# Mutating a nanobody against the protease Prp

The surface of Prp covered by this nanobody spanned a helix, the strands beside it and a short loop, mixing hydrophobic patches with charged and polar side chains. The target was the ribosomal processing cysteine protease Prp from Lactobacillales, possibly a single domain of it. All structures and changes in binding described here were computed, and none was measured.

Target sequence: MIRAQIQRDQAGNIVFFGLTGHADAGPYGSDIVCAAVSAVAIGAVNGIEQIAKVKPLVTMDAEAGGHLECRLPADLTVDQAKTAQVILANLALSLESIVADYADYVTLKYKVEA

Starting nanobody: EVQLVESGGGVVQPGGSLRLSCVASRITYIHLFMAWYRQTPGNQRDWLATISIYGYEEYADSVKGRFTVSRDNAKNTVYLQMNSLRPEDTALYYCRDWILDYWGQGTLVTVSS

Computed backbone of the complex, before any changes:
């Protein structure tokens, strides 16, 4: 089971996303779900960095895998924040779409930070 | 050009309920994320709730449990059901296409005893 989490701040902006777990006990289709989730997540990290010109705070388990966290830093310019929010909105929508088709392998939970 | 039009505001007593509507004018555009905000004079607009096209809902802590966001994609309309209203909920209420950053003109909600 892959567990995706997206967090918004109290202003409604997406500030964090995280992925944990693997599709470790599924049929062949579970590998496809892992690949889809990884592609959209890594694409969002790269988009934040290369398009929004923001260096995100990224944590990965390089050896075991199955763990990725990405957090927007403080003090973004208006343009950086706006571009990062578009990228993160696209990630959120992509994850919702994957969950709609593959709910047995991936979940998505939203959280609002205090 | 996209236009968002809020309606359903009015005067209500504390503890009362109101249902706000937000209608988008261009039916050929799919609004992927829609949000509700409110504003009191001299203050920034406060985020209240967001709903995705897939129906995922999120709420600011100040309104969670009292407000419910919903949408009817066939009517290109988003709703805010406001229950257990308090004088502190008095504000101008806006809907927003969160991606395109289009805002409506607002609808006034007044909660007074």
């Amino acid at each position: 089971m892959i567990r995706a989490q997206i967090q918004r701040d109290q202003a409604g902006n997406i500030v964090f996303f995280g992925l944990t777990g693997h599709a470790d006990a599924g049929p062949y289709g579970s590998d496809i779900v892992c690949a889809a989730v990884s592609a959209v997540a890594i694409g969002a990290v790269n988009g934040i960095e290369q398009i929004a010109k923001v260096k995100p705070l990224v944590t990965m388990d390089a050896e075991a895998g199955g763990h990725l966290e990405c957090r927007l830093p403080a003090d973004l310019t208006v343009d950086q924040a706006k571009t990062a929010q578009v990228i993160l909105a696209n990630l959120a929508l992509s994850l919702e779409s994957i969950v709609a088709d593959y709910a047995d392998y991936v979940t998505l939970k939203y959280k609002v930070e205090a | 050009e996209v236009q968002l039009v809020e309606s359903g505001g009015g005067v209500v007593q504390p503890g009362g309920s109101l249902r706000l509507s937000c209608v988008a004018s261009r039916i050929t555009y799919i609004h992927l994320f829609m949000a509700w905000y409110r504003q009191t004079p001299g203050n920034q607009r406060d985020w209240l709730a967001t709903i995705s096209i897939y129906g995922y809902e999120e709420y600011a802590d100040s309104v969670k449990g009292r407000f419910t966001v919903s949408r009817d994609n066939a009517k290109n309309t988003v709703y805010l059901q406001m229950n257990s209203l308090r004088p502190e909920d008095t504000a101008l209420y806006y809907c927003r296409d969160w991606i395109l950053d289009y805002w409506g003109q607002g609808t006034l909600v007044t909660v007074s005893s």

Residues are numbered sequentially along each chain, without an antibody numbering scheme. Initially, the binder's CDR1 and CDR3 loops met the target helix around Ala89 and Leu93, CDR2 stretched from target Ser97 to Arg8, and framework residues Trp47 and Asp61 met the target loop around Gln10. Each mutant was made from, and compared with, the best design so far, called the baseline.

## p.Thr50Ala and p.Asp101Thr

With p.Thr50Ala and p.Asp101Thr in place, predicted binding was far weaker than for the baseline. Binder Thr50, in CDR2, had rested against target Arg8, while Asp101, in CDR3, only grazed target Lys82. Alanine may have been too small to support the arginine, but the mutant could not be placed reliably, and either mutation might have been responsible. Both were dropped.

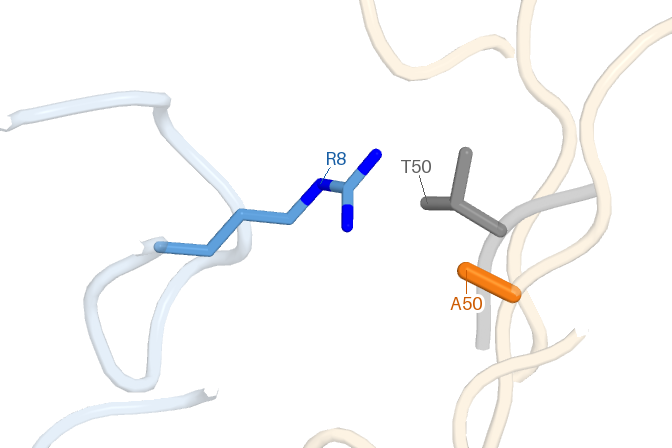
The p.Thr50Ala site beside target Arg8, with the old side chain gray, the new one orange and the target blue. Throughout, dashed lines are the polar contacts of just the one model drawn; the text follows the consensus of the predictions, so the two can differ.

## p.Tyr54Phe

Owing to p.Tyr54Phe, the complex was predicted to weaken. Binder Tyr54, in CDR2, had lain against target Leu93, Glu96 and Ser97, hydrogen-bonding to the serine. Phenylalanine keeps the ring but lacks the hydroxyl, so although its placement was uncertain, the result suggested that this site needed a polar tip. Tyrosine stayed.

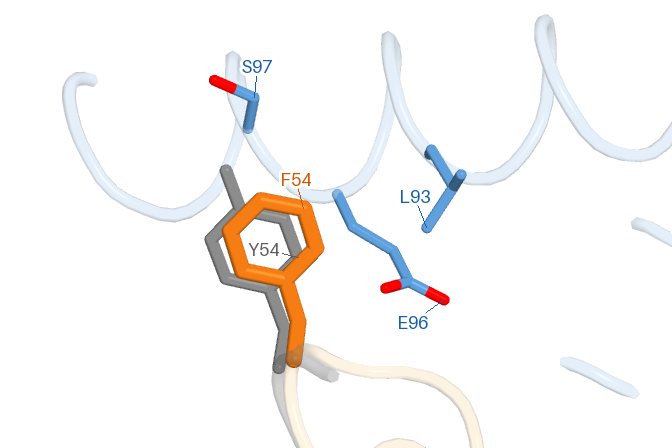
The p.Tyr54Phe site with target Leu93, Glu96 and Ser97.

## p.Tyr56Phe and p.Ile99Val

With p.Tyr56Phe and p.Ile99Val in place, the binder roughly matched the baseline in predicted binding. In CDR2, Phe56 kept the tyrosine's contacts with target Glu96, Leu108 and Tyr110 and added target Val99. In CDR3, the binder's own Val99 brushed target Ala89, as isoleucine had. Binder Tyr37 gained a hydrogen bond to the backbone of target Ala11, while Asp61 let go of target Gln10. Gains and losses may have cancelled, and the baseline stood.

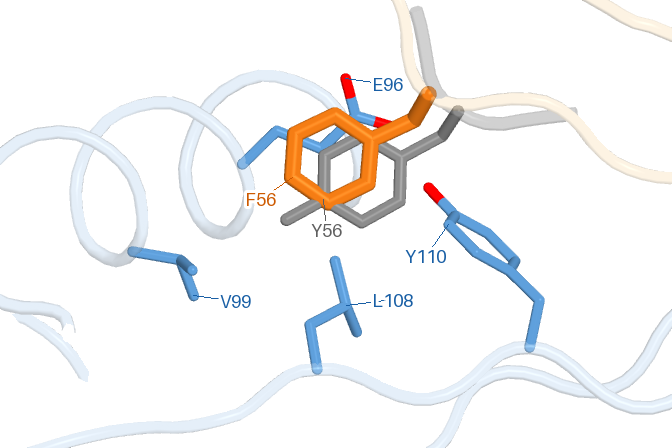
The p.Tyr56Phe site with target Glu96, Val99, Leu108 and Tyr110.

## p.Ser52Ile and p.Tyr54Gln

Carrying p.Ser52Ile and p.Tyr54Gln, the nanobody was predicted to be a much weaker binder. Its Ser52, in CDR2, had hydrogen-bonded to target Glu96, which an isoleucine side chain cannot do. Glutamine is polar but may not have reached target Ser97 as tyrosine did. No dependable model emerged to test these ideas, and the pair was discarded.

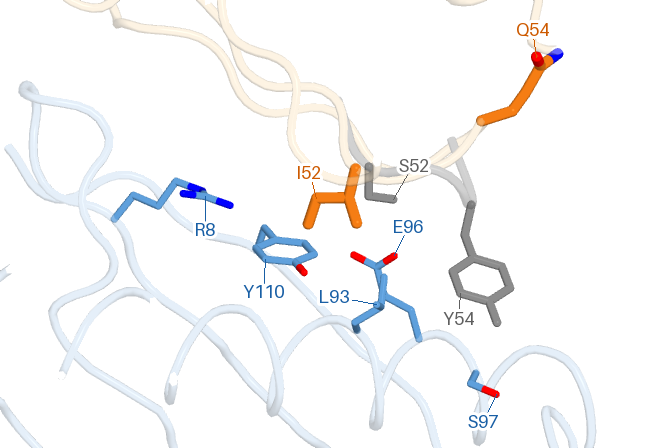
The p.Ser52Ile and p.Tyr54Gln mutant laid onto the baseline pose, near target Leu93, Glu96 and Ser97.

## p.Phe33Asn and p.Thr50Ser

For p.Phe33Asn with p.Thr50Ser, the computed verdict was strongly unfavorable. Binder Phe33, in CDR1, had covered target Ala89 and Leu93, a hydrophobic patch poorly suited to a small amide. Serine also removed a methyl group from the residue beside target Arg8. Either loss could have mattered, but the binding geometry was unresolved. Neither mutation was kept.

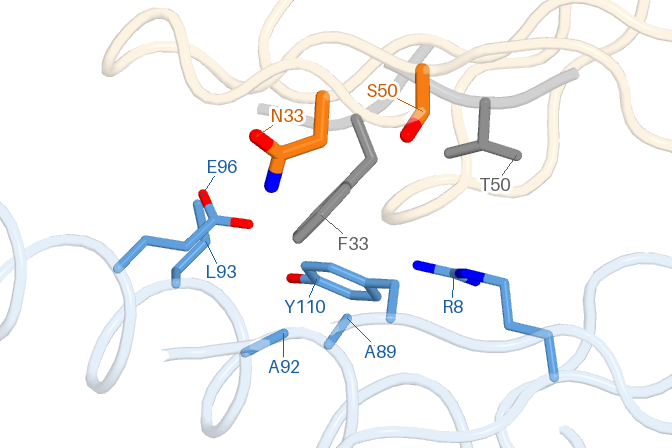
The p.Phe33Asn and p.Thr50Ser sites with target residues including Arg8, Ala89 and Leu93.

## p.Tyr54Arg and p.Trp98Phe

The mutant with p.Tyr54Arg and p.Trp98Phe showed enhanced predicted binding. Binder Arg54 gave up target Leu93 but still lay against Glu96 and hydrogen-bonded to Ser97, and its positive charge plausibly suited the nearby glutamate. In CDR3, Phe98 touched only target Gln85, whereas tryptophan had also reached Ile14 and Ala89. Lost contacts did not explain the gain, and neither mutation could be credited alone. The pair became the baseline.

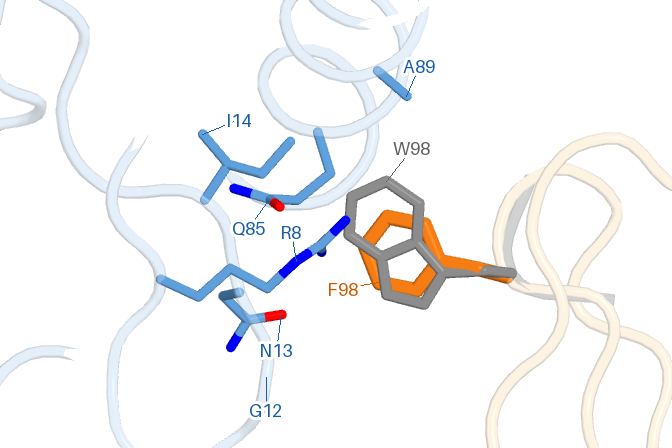
The p.Trp98Phe site with target residues including Ile14, Gln85 and Ala89.

## p.Leu32Val and p.Arg54Thr

With p.Leu32Val and p.Arg54Thr in place, modelled binding fell far below the baseline. Binder Leu32, in CDR1, had leaned on target Leu93, and Arg54 had extended to target Ser97. Both replacements were shorter, and threonine's hydroxyl probably could not span that distance, though the mutant's position was too uncertain to tell. Both were set aside.

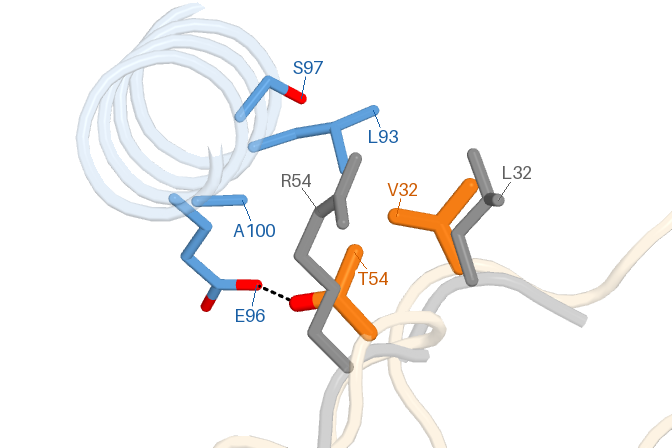
The p.Leu32Val and p.Arg54Thr sites with target Leu93, Glu96, Ser97 and Ala100.

## p.Tyr56Ser and p.Asp101Pro

Owing to p.Tyr56Ser and p.Asp101Pro together, the complex was expected to weaken greatly. Serine removed the binder ring that had lain against target Glu96, Leu108 and Tyr110. Proline replaced a residue that scarcely met target Lys82, but its rigid backbone could have distorted CDR3. Without a trustworthy structure, the cause remained open. The baseline was unchanged.

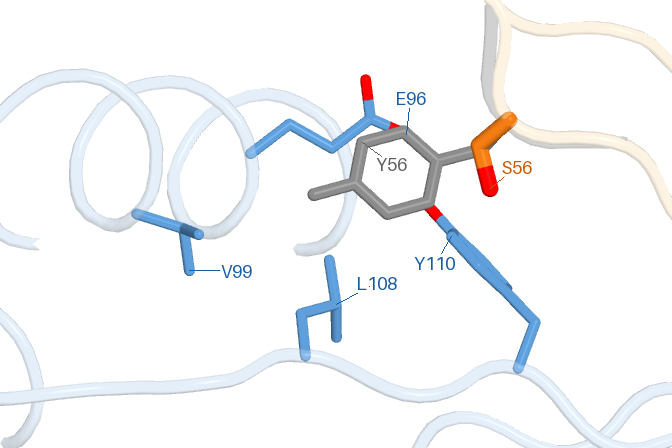
The p.Tyr56Ser site in the mutant laid onto the baseline pose, with target Glu96, Val99, Leu108 and Tyr110.

## p.Arg54Lys

With p.Arg54Lys in place, the binder was predicted to underperform the baseline by a wide margin. Lysine still touched target Glu96 but lost all contact with Ser97, including the hydrogen bond. Binder Asp61 also lost its backbone hydrogen bond to target Gln10. Positive charge alone was apparently insufficient, and arginine's longer reach and broad hydrogen-bonding tip seemed to matter. Arginine was retained.

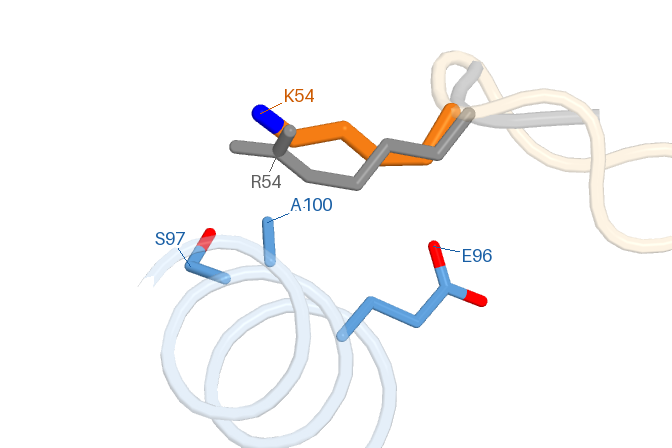
The p.Arg54Lys site with target Glu96, Ser97 and Ala100.

## p.Leu32Pro

Carrying p.Leu32Pro, the nanobody was predicted to be a much stronger binder. Proline sat against target Leu93 just as leucine had, so the contacts did not account for the difference. Because its ring restricts the backbone, it may have held CDR1 in a suitable shape while still offering a nonpolar surface. This mutant became the baseline.

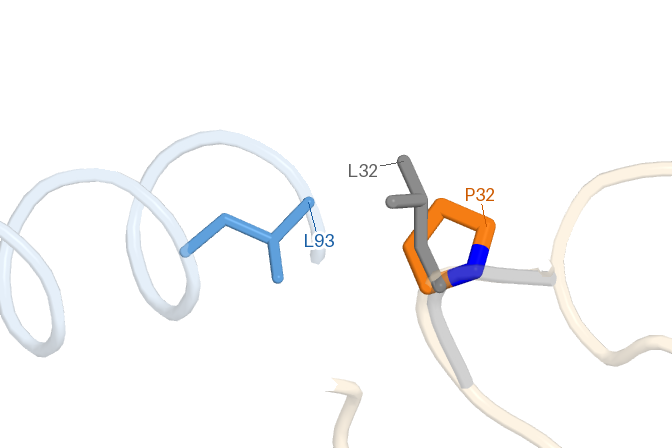
The p.Leu32Pro site against target Leu93.

## p.Tyr56Phe

For p.Tyr56Phe alone, the computed verdict was unfavorable. The binder's ring still met target Glu96 and Tyr110 but no longer Leu108, and binder Asp61 lost part of its hold on target Gln10. The hydroxyl may have helped seat the ring. This mutation had been neutral alongside p.Ile99Val in an earlier baseline, so its effect appeared to depend on context. Tyr56 remained.

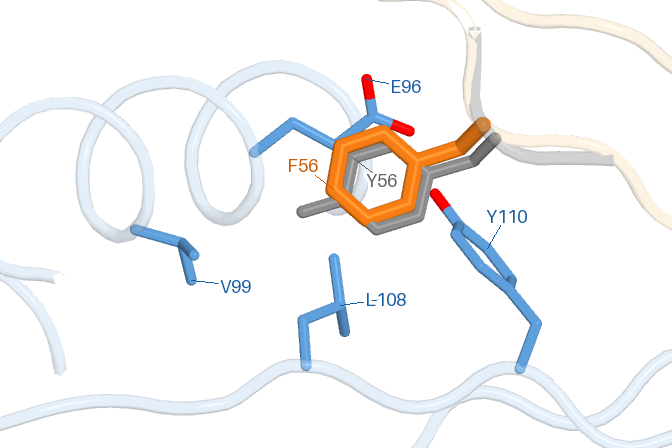
The p.Tyr56Phe site with target Glu96, Val99, Leu108 and Tyr110.

## p.Pro32Lys and p.Tyr56Asp

The mutant with p.Pro32Lys and p.Tyr56Asp roughly preserved predicted binding. The binder shifted, however. Lys32 met target Glu96 instead of Leu93, and Asp56 left the tyrosine's site to form a salt bridge with target Lys109. Binder Phe33 moved from target Ala89 and Leu93 to Arg8 and Tyr110, Tyr37 hydrogen-bonded to the backbone of target Gln10, and Trp47 lost target Ala11. The new arrangement seemingly compensated for the old one, but it was not adopted.

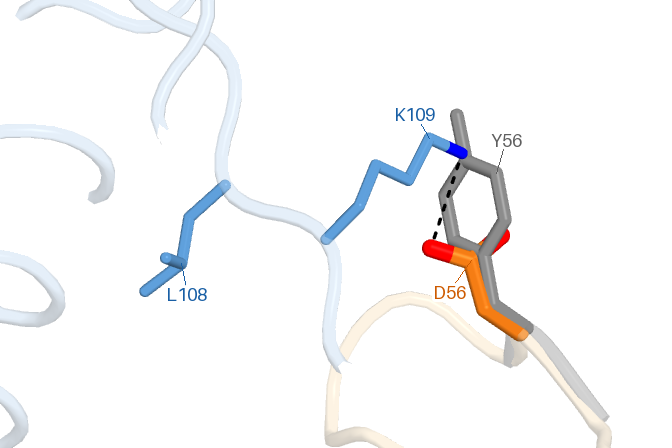
The p.Tyr56Asp site with target Leu108 and Lys109, with the old binder laid onto the new pose.

## p.Tyr56Trp and p.Phe98Trp

With p.Tyr56Trp and p.Phe98Trp in place, predicted binding was far weaker than for the baseline. Binder Trp56 touched the same target residues as tyrosine, and Trp98 regained target Ile14 and Ala89 alongside Gln85. The contacts therefore offered no explanation. One or both larger rings may have fitted awkwardly, since touching more residues need not mean fitting better. Neither was carried forward.

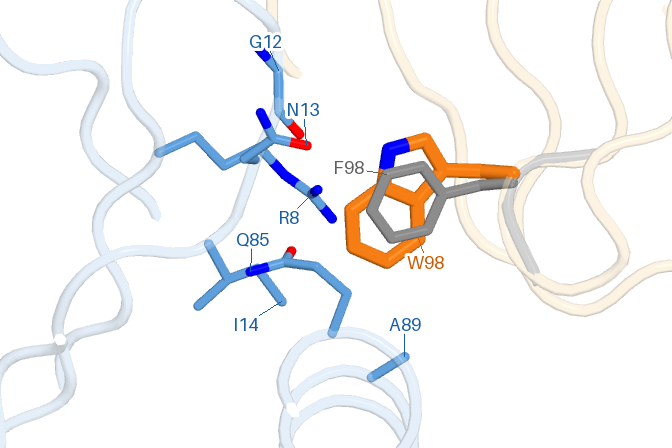
The p.Phe98Trp site with target residues including Ile14, Gln85 and Ala89.

## p.Tyr56His and p.Glu58Tyr

Owing to the combination of p.Tyr56His and p.Glu58Tyr, the modelled complex weakened sharply. Binder Glu58, in CDR2, had touched target Tyr110 and formed a salt bridge with Arg8. Tyrosine replaced that charge with a bulky ring, while histidine offered a smaller, more polar ring to target Leu108. Either might have fitted poorly, but no credible pose was found. The baseline held.

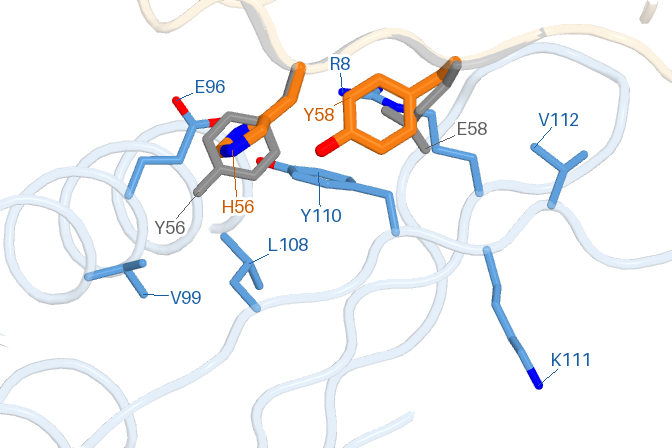
The p.Tyr56His and p.Glu58Tyr mutant laid onto the baseline pose, near target Arg8, Glu96, Leu108 and Tyr110.

## p.Glu58Leu and p.Ile99Val

With p.Glu58Leu and p.Ile99Val in place, the binder was predicted to outperform the baseline. Leu58 gave up the salt bridge but kept contact with target Arg8 and Tyr110 and extended to Lys111 and Val112. Nonpolar packing may have been worth more here than the charge pair, although the two mutations were not separated. Binder Val99 only skimmed target Val86 and Ala89, where isoleucine had pressed against Ala89.

Binder Phe98 also gained target Asn13. As in the earlier mutant containing p.Ile99Val, binder Tyr37 hydrogen-bonded to the backbone of target Ala11 and Asp61 released target Gln10. Both mutations entered the baseline.

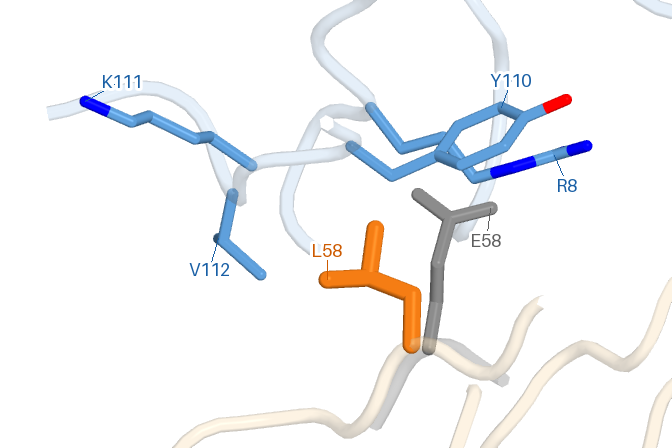
The p.Glu58Leu site with target Arg8, Tyr110, Lys111 and Val112.

## p.Arg54Ile and p.Val99Ile

Carrying p.Arg54Ile and p.Val99Ile, the nanobody was expected to bind far more weakly. Its position on the target was uncertain, but Ile54 could offer neither a hydrogen bond to target Ser97 nor a charge to complement Glu96. That made it the likelier cause, since earlier baselines had accommodated binder Ile99 near target Ala89. Both were rejected.

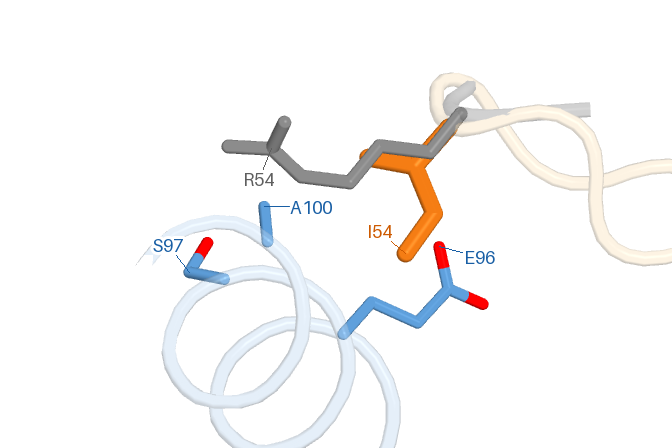
The p.Arg54Ile site in the mutant laid onto the baseline pose, with target Glu96, Ser97 and Ala100.

## What the predictions favored on Prp

The best design carried p.Leu32Pro, p.Tyr54Arg, p.Glu58Leu, p.Trp98Phe and p.Ile99Val. Its predicted binding was far stronger than at the start, and its interface was modelled with confidence.

Final nanobody: EVQLVESGGGVVQPGGSLRLSCVASRITYIHPFMAWYRQTPGNQRDWLATISIRGYELYADSVKGRFTVSRDNAKNTVYLQMNSLRPEDTALYYCRDFVLDYWGQGTLVTVSS

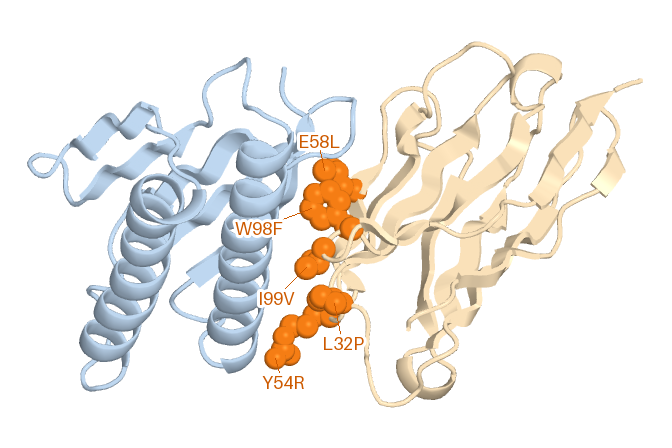
The final complex, with the target pale blue, the binder pale orange and the side chains that differ from the start as orange spheres.

On the target helix, the predictions favored nonpolar cover for Ala89, Ala92 and Leu93, supplied by binder Pro32 and Phe33, and hydrogen-bond partners for Glu96 and Ser97, supplied by Ser52 and Arg54. Along the strands, they favored binder Tyr56 against target Leu108 and Tyr110, with Thr50 and Leu58 beside target Arg8. Binder Trp47 and Tyr37 held the target loop around Ala11, and Phe98 met target Asn13 and Gln85. Support for Leu58, Phe98 and Val99 came only from paired mutations.

The clearest things to avoid were side chains at binder position 54 that could not hold target Ser97, even positively charged ones. No replacement for Tyr56 improved predicted binding, and paired mutations also cautioned against shrinking Thr50, making position 33 polar, removing the hydroxyl of Ser52 or putting tryptophan at both 56 and 98.